The binder covers a mixed surface on an anti-sigma factor antagonist from Streptomyces: loops that carry acidic and hydrophobic side chains, and a largely nonpolar stretch of helices beside them. It is a 68-residue minibinder that lays four strands across this site.

Target sequence: MVMSDEWRNRPRTRVVGRTVVVELHGEIDMLTAPGISDHLDSLTTAPETDMVIDLQHVEFIDCSGLSVLCRTRRRIQERDGRLTLVVTNPYIIRTLRFAGLMGAFDVVDSDPTTPT

Starting binder sequence: MSFEERVKEAIEVIKENFPDAPDGPIFLSAKEREDGSLRVVIFQEDEAKGVIRAYSYYDGLTKAEVIN

A model of the two together, with the target as the first chain:
Amino acid sequence: MVMSDEWRNRPRTRVVGRTVVVELHGEIDMLTAPGISDHLDSLTTAPETDMVIDLQHVEFIDCSGLSVLCRTRRRIQERDGRLTLVVTNPYIIRTLRFAGLMGAFDVVDSDPTTPT
Amino acid sequence: MSFEERVKEAIEVIKENFPDAPDGPIFLSAKEREDGSLRVVIFQEDEAKGVIRAYSYYDGLTKAEVIN
């Protein structure tokens, strides 16, 4: 059976202590964003959700992808939770900056759930 | 057709679908996948409304958002 690129781009989710870590890959665009949004919604139903979205393997994000990030932020904020983005790709950082979103998120350059 | 020409065509399609879009982007990002499909996003400032608008293209399809 030939595996589709959709399988390779599925979010990878893990729990570290009280923190849910979601690793995204490839492109977050109008094709992939709906599935990612459904996944993130399913993980943000509890009060005080502590979530890390790891964007280190993301190569491109468009307006659909940015809207997913903003939706997840609003869901977490409404529930008094915490959202952190891990971003190292300067192209993704510039995209967030020009979208006016660098101040909207807690952006870090390494996964806070990984021992140093 | 060159990558630059493909991106220019994508911007024209965006403008056809969203004719009220402000002139000129403040930022453009584009990527061609291994299968040759093209993705473009542009951000434009709407100074009259004081917002930033994002417009996306994927192989002929377009979408617009106000990013909040």

None of these binders has been made or assayed, so all structures and binding effects are predictions. Each candidate is built from and compared with the parent, the best design so far, and substitutions always refer to the binder.

## Candidate 1: Tyr58Trp

Binder Tyr58, on the third strand, rests against target Met30 and Leu31. Looking at Tyr58Trp, the predicted binding verdict is strongly unfavorable. No reliable bound arrangement emerges, possibly because the larger ring fits poorly against this loop.

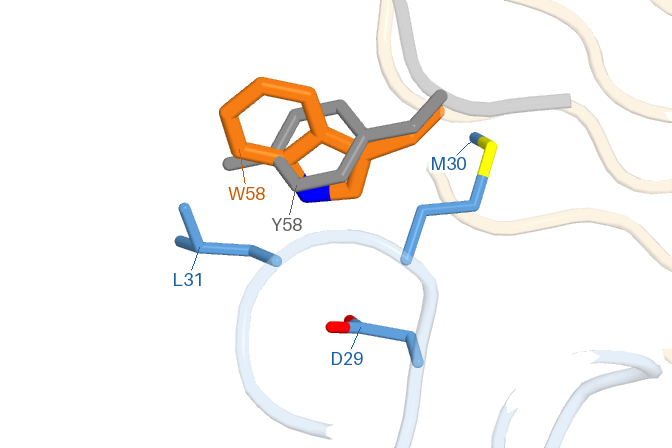
Tyr58Trp, with the old side chain in gray, the new one in orange, and target Asp29, Met30 and Leu31 in blue. Throughout, dashed lines are the polar contacts of just the one model drawn; the text counts only contacts that most of the models share.

## Candidate 2: Lys63Ser

On the fourth strand, binder Lys63 touches target Cys63 and hydrogen-bonds to target Ser64. The computed verdict on Lys63Ser is greatly reduced binding. The variant cannot be placed with confidence; serine is probably too short to supply either contact.

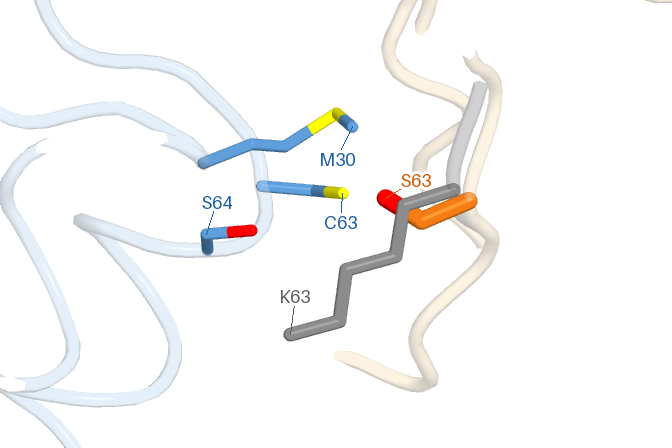
Lys63Ser beside target Met30, Cys63 and Ser64.

## Candidate 3: Tyr58Arg

Arginine replaces the tyrosine lying against target Met30 and Leu31. The Tyr58Arg variant is predicted to bind far more tightly than the parent, and becomes the new parent.

Arg58 keeps both contacts, lies along target Asp29, and forms salt bridges with target Glu27 and Asp29. It likely suits this loop because its carbon chain covers the hydrophobic residues while its charged tip pairs with the acids. Elsewhere, binder Ser29 moves its hydrogen bond from target Tyr91 to Thr95, and binder Phe27 leaves target Arg94 and Thr95.

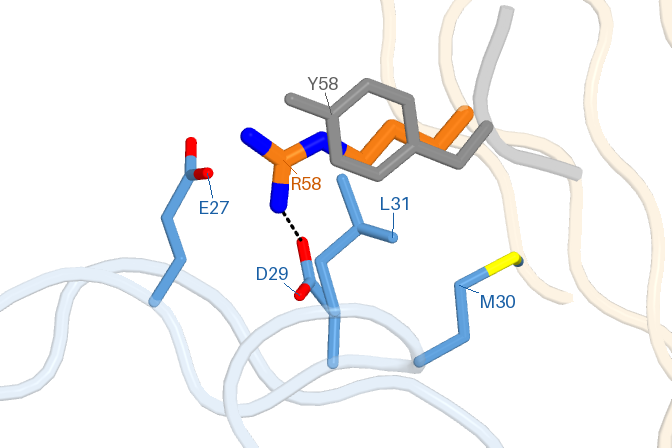
Tyr58Arg with target Glu27, Asp29, Met30 and Leu31.

## Candidate 4: Arg58Met

Binder Arg58 now pairs with target Glu27 and Asp29. With Arg58Met, the modelled association seems to deteriorate. Methionine still touches target Met30 and Leu31, but both salt bridges go, as does one between binder Arg39 and target Glu27. Hydrophobic contact alone apparently cannot replace the charge.

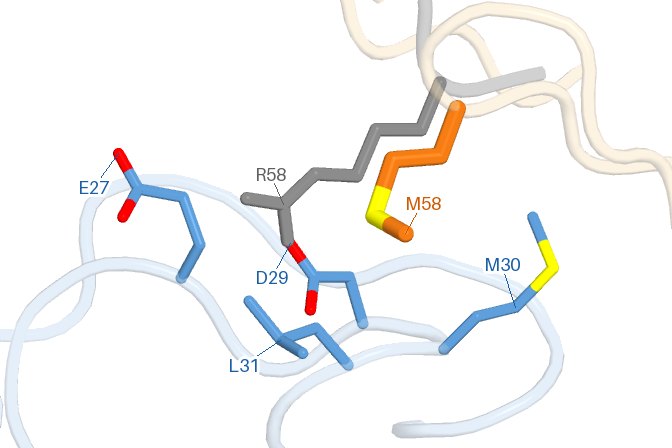
Arg58Met with target Glu27, Asp29, Met30 and Leu31.

## Candidate 5: Ile52Glu

Binder Ile52, on the third strand, sits against target Ala99. By the model's reckoning, the Ile52Glu variant is a much weaker binder than the parent. It yields no dependable complex, plausibly because a carboxylate would shed water at a nonpolar spot without gaining a partner.

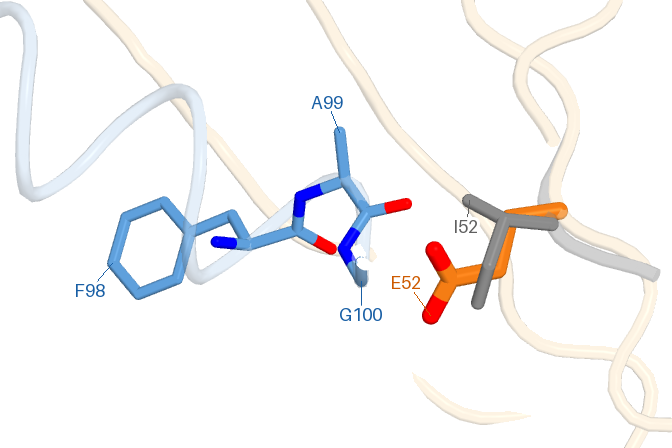
Ile52Glu, overlaid on the parent's pose, near target Phe98, Ala99 and Gly100.

## Candidate 6: Lys31Leu + Val41Ser + Arg58Tyr

Binder Lys31 pairs with target Glu59 and touches Phe60, binder Val41 meets target Phe60, Asp62 and Cys63, and binder Arg58 bridges to target Glu27 and Asp29. Looking at the three substitutions together, the predicted verdict is strongly unfavorable.

Leu31 keeps target Phe60, Ser41 keeps target Phe60 and Asp62, and Tyr58 covers target Met30 and Leu31. The lost salt bridges are a likely cause. Candidate 3 suggests that the return to tyrosine is costly, while the other two effects cannot be separated.

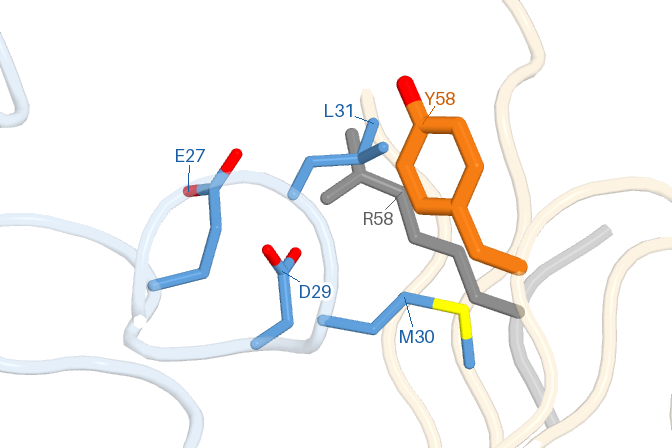
The Arg58Tyr substitution near target Glu27, Asp29, Met30 and Leu31.

## Candidate 7: Phe43Arg

From the second strand, binder Phe43 nestles among target Leu66, Thr95, Phe98 and Ala99. The computed verdict on Phe43Arg is sharply reduced binding. No trustworthy pose is found, which suggests that this nonpolar helical patch does not tolerate a buried charge.

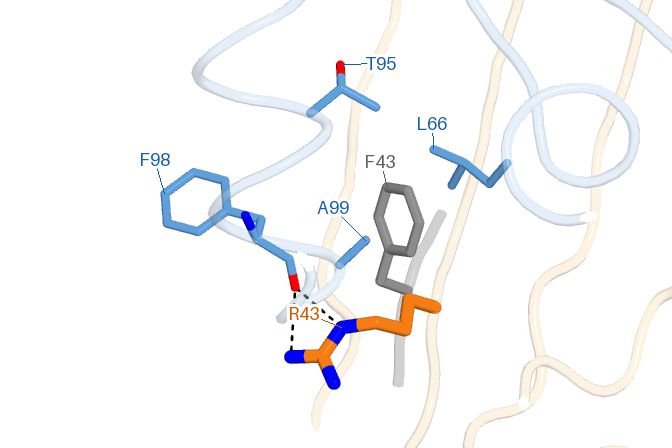
Phe43Arg among target Leu66, Thr95, Phe98 and Ala99.

## Candidate 8: Leu28Val + Val41Ser + Ile67Ala

Binder Leu28 grazes target Arg94 and Phe98, binder Val41 meets target Phe60, Asp62 and Cys63, and binder Ile67 leans on target Leu66 and Leu101. The triple variant is predicted to bind far less tightly than the parent. Its placement is uncertain. Reduced hydrophobic bulk at positions 41 and 67 is a plausible cause, though no single substitution can be blamed.

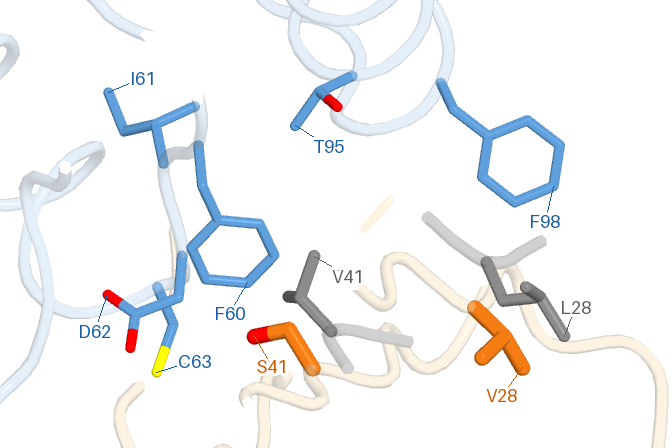
Val41Ser and Leu28Val with target Phe60, Ile61, Asp62, Cys63, Thr95 and Phe98.

## Candidate 9: Ser29Val

Binder Ser29, on the first strand, hydrogen-bonds to target Thr95. With Ser29Val, the modelled association seems to improve, and the substitution is carried forward. Valine fits against target Arg94, Thr95 and Phe98. That packing, perhaps helped by valine's preference for strands, appears to outweigh the lost hydrogen bond.

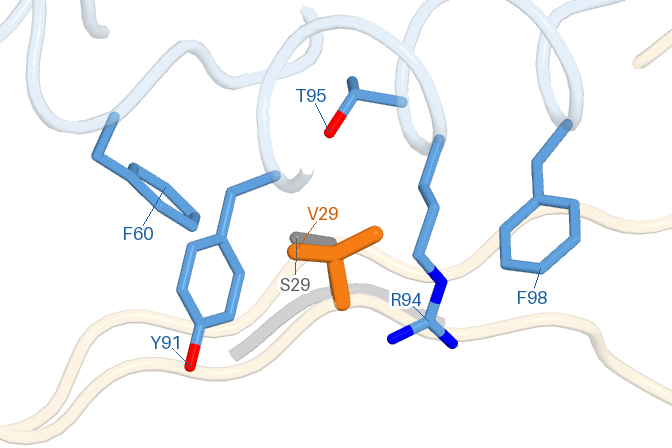
Ser29Val with target Phe60, Tyr91, Arg94, Thr95 and Phe98.

## Candidate 10: Leu28Phe

Binder Leu28 only brushes target Phe98. By the model's reckoning, the Leu28Phe variant is about as good a binder as the parent, which is retained. The ring makes the same marginal contact, so its extra bulk probably goes unused.

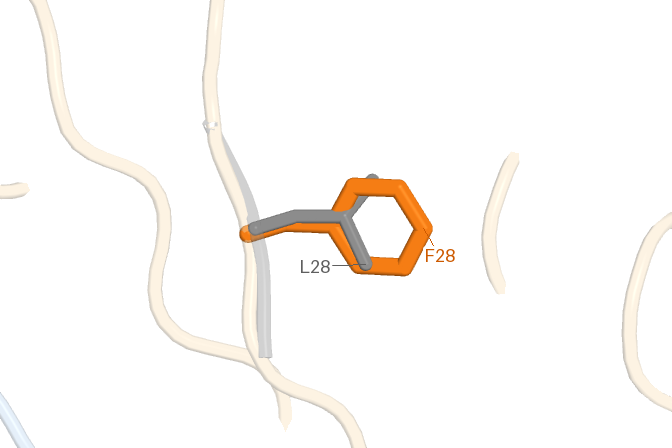
Leu28Phe, with no target residue near enough to draw.

## Candidate 11: Phe27Lys + Arg33Met + Phe43Met

Binder Phe27 touches target Phe98, binder Arg33 pairs with target Glu27 and Glu59, and binder Phe43 contacts target Leu66, Thr95, Phe98 and Ala99. Looking at this combination, the predicted verdict is favorable, and all three substitutions enter the parent.

Lys27 stays on target Phe98, Met33 lies against both target glutamates without salt bridges, and Met43 keeps target Thr95, Phe98 and Ala99. Binder Val29 and Lys31 gain contact with target Tyr91, while binder Arg58 loses its packing against target Asp29 but keeps the salt bridge. These contacts do not clearly explain the gain, and no one substitution can take the credit.

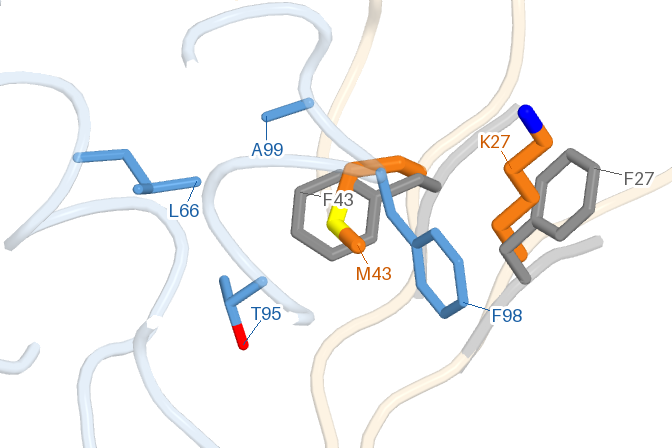
Phe43Met and Phe27Lys with target Leu66, Thr95, Phe98 and Ala99.

## Candidate 12: Glu65Ala

Binder Glu65, on the fourth strand, touches target Cys63 and Ser67. The computed verdict on Glu65Ala is essentially unchanged binding, and the parent stays. Alanine reaches only target Cys63, so the carboxylate and the Ser67 contact seem to add little.

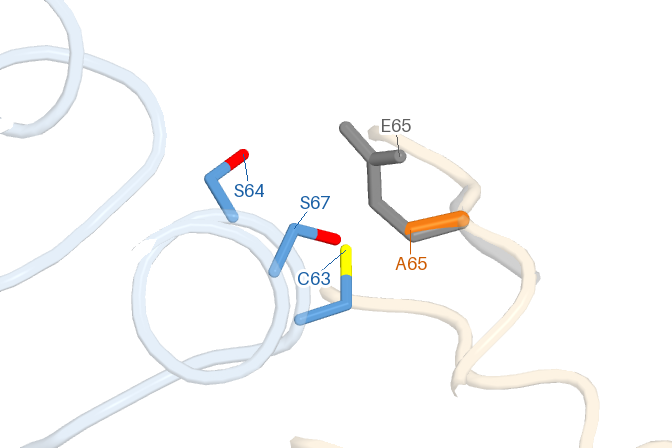
Glu65Ala beside target Cys63, Ser64 and Ser67.

## Candidate 13: Arg58Glu

Binder Arg58 bridges to target Glu27 and Asp29 and rests on Leu31. The Arg58Glu variant is expected to bind far less tightly than the parent. No convincing complex results, most likely because the two target acids repel the new negative charge.

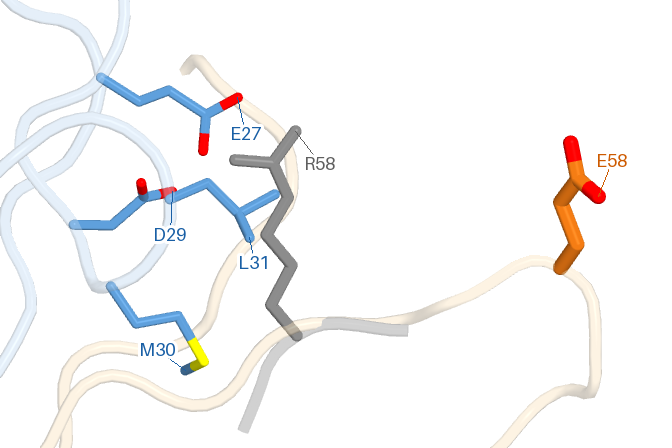
Arg58Glu, overlaid on the parent's pose, with target Glu27, Asp29, Met30 and Leu31.

## Candidate 14: Val41Ile + Arg58Tyr + Glu65Met

Binder Val41 touches target Phe60 and Asp62, binder Arg58 pairs with target Glu27 and Asp29, and binder Glu65 meets target Cys63 and Ser67. With all three replaced, the modelled association seems to deteriorate.

Ile41 additionally reaches target Cys63 and Thr95, and Met65 adds target Leu66, but Tyr58 holds only target Leu31. Losing the salt bridges at position 58 probably outweighs both the added packing and a new bridge from binder Arg39 to target Asp29, although the effects are not isolated.

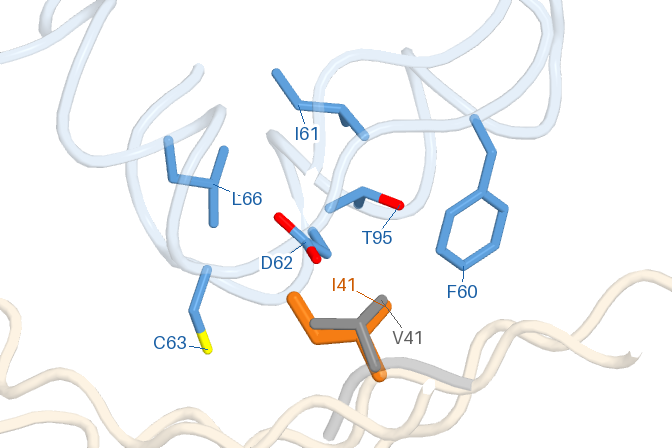
Val41Ile with target Phe60, Ile61, Asp62, Cys63, Leu66 and Thr95.

## Candidate 15: Tyr57Arg

Binder Tyr57, on the third strand, makes only glancing contact with target Met30. By the model's reckoning, the Tyr57Arg variant is a much weaker binder than the parent. It has no reliable pose, and the interface contacts do not explain why. The tyrosine may support the binder's own fold.

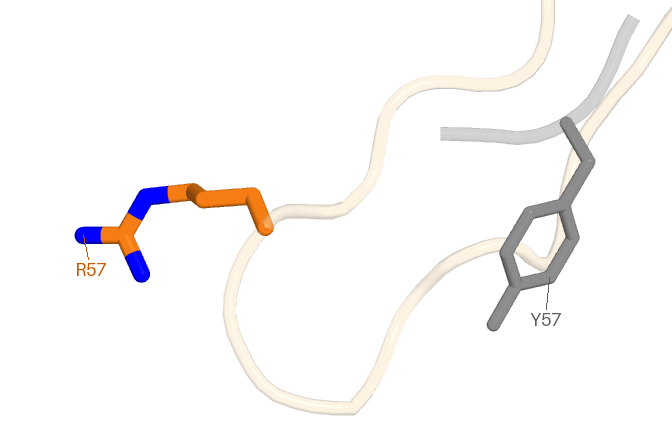
Tyr57Arg, overlaid on the parent's pose, with no target residue close enough to show.

## Candidate 16: Leu28Asp

Aspartate replaces the leucine that skims target Phe98. Looking at Leu28Asp, the predicted binding verdict is neutral, and the parent is kept. Asp28 also hardly meets the target, which may be why a charge is tolerated here.

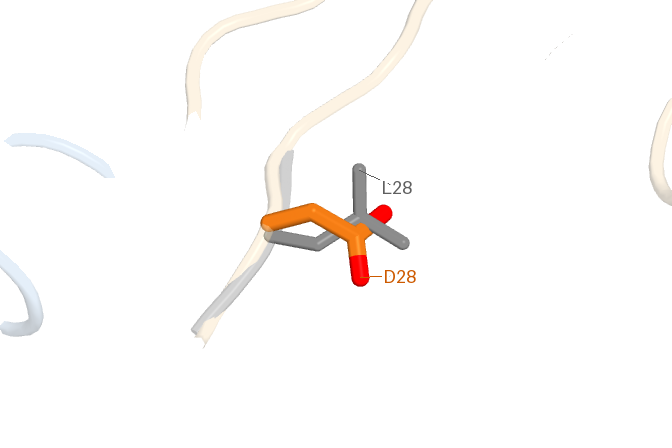
Leu28Asp, with no target residue within drawing range.

## Candidate 17: Arg58Lys

Lysine replaces the arginine that pairs with target Glu27 and Asp29 and touches Leu31. The computed verdict on Arg58Lys is roughly unchanged binding, so arginine stays. Lys58 makes both salt bridges and lies against target Asp29 and Leu31, suggesting that a positive charge on a long side chain is what counts.

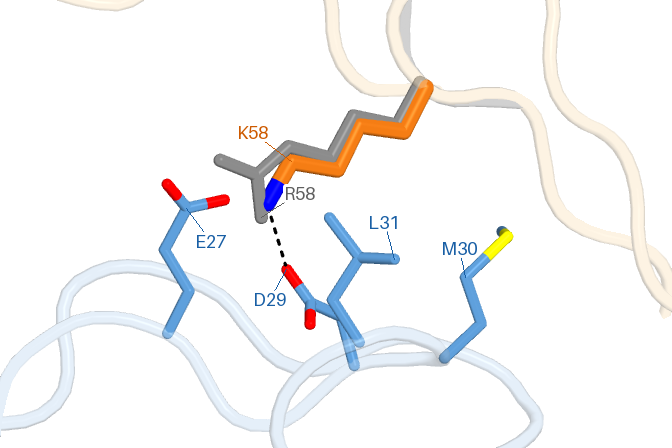
Arg58Lys with target Glu27, Asp29, Met30 and Leu31.

## The resulting design and the target's preferences

The best design is candidate 11, which carries Phe27Lys + Ser29Val + Arg33Met + Phe43Met + Tyr58Arg and is predicted to bind far better than the starting binder.

Final binder sequence: MSFEERVKEAIEVIKENFPDAPDGPIKLVAKEMEDGSLRVVIMQEDEAKGVIRAYSYRDGLTKAEVIN

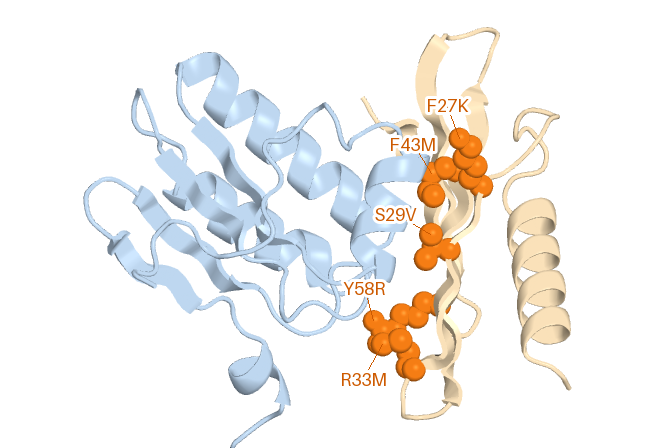
The final complex, with the target in pale blue, the binder in pale orange, and side chains that differ from the start as orange spheres.

The predictions favor arginine or lysine at binder position 58, facing target Glu27 and Asp29. Against the helical patch around target Thr95, Phe98 and Ala99, they favor nonpolar binder residues: valine at 29, isoleucine at 52, and phenylalanine or methionine at 43, the methionine seen only in combination. They also favor keeping binder Lys63 and Tyr57 and, on weaker evidence from combined substitutions, hydrophobic side chains at 41 and 67.

Binder positions 28 and 65 appear tolerant, with no predicted gain from the single substitutions tried. The changes to avoid are a neutral or acidic residue at 58, arginine at 43 or 57, glutamate at 52, and shortening binder Lys63 to serine.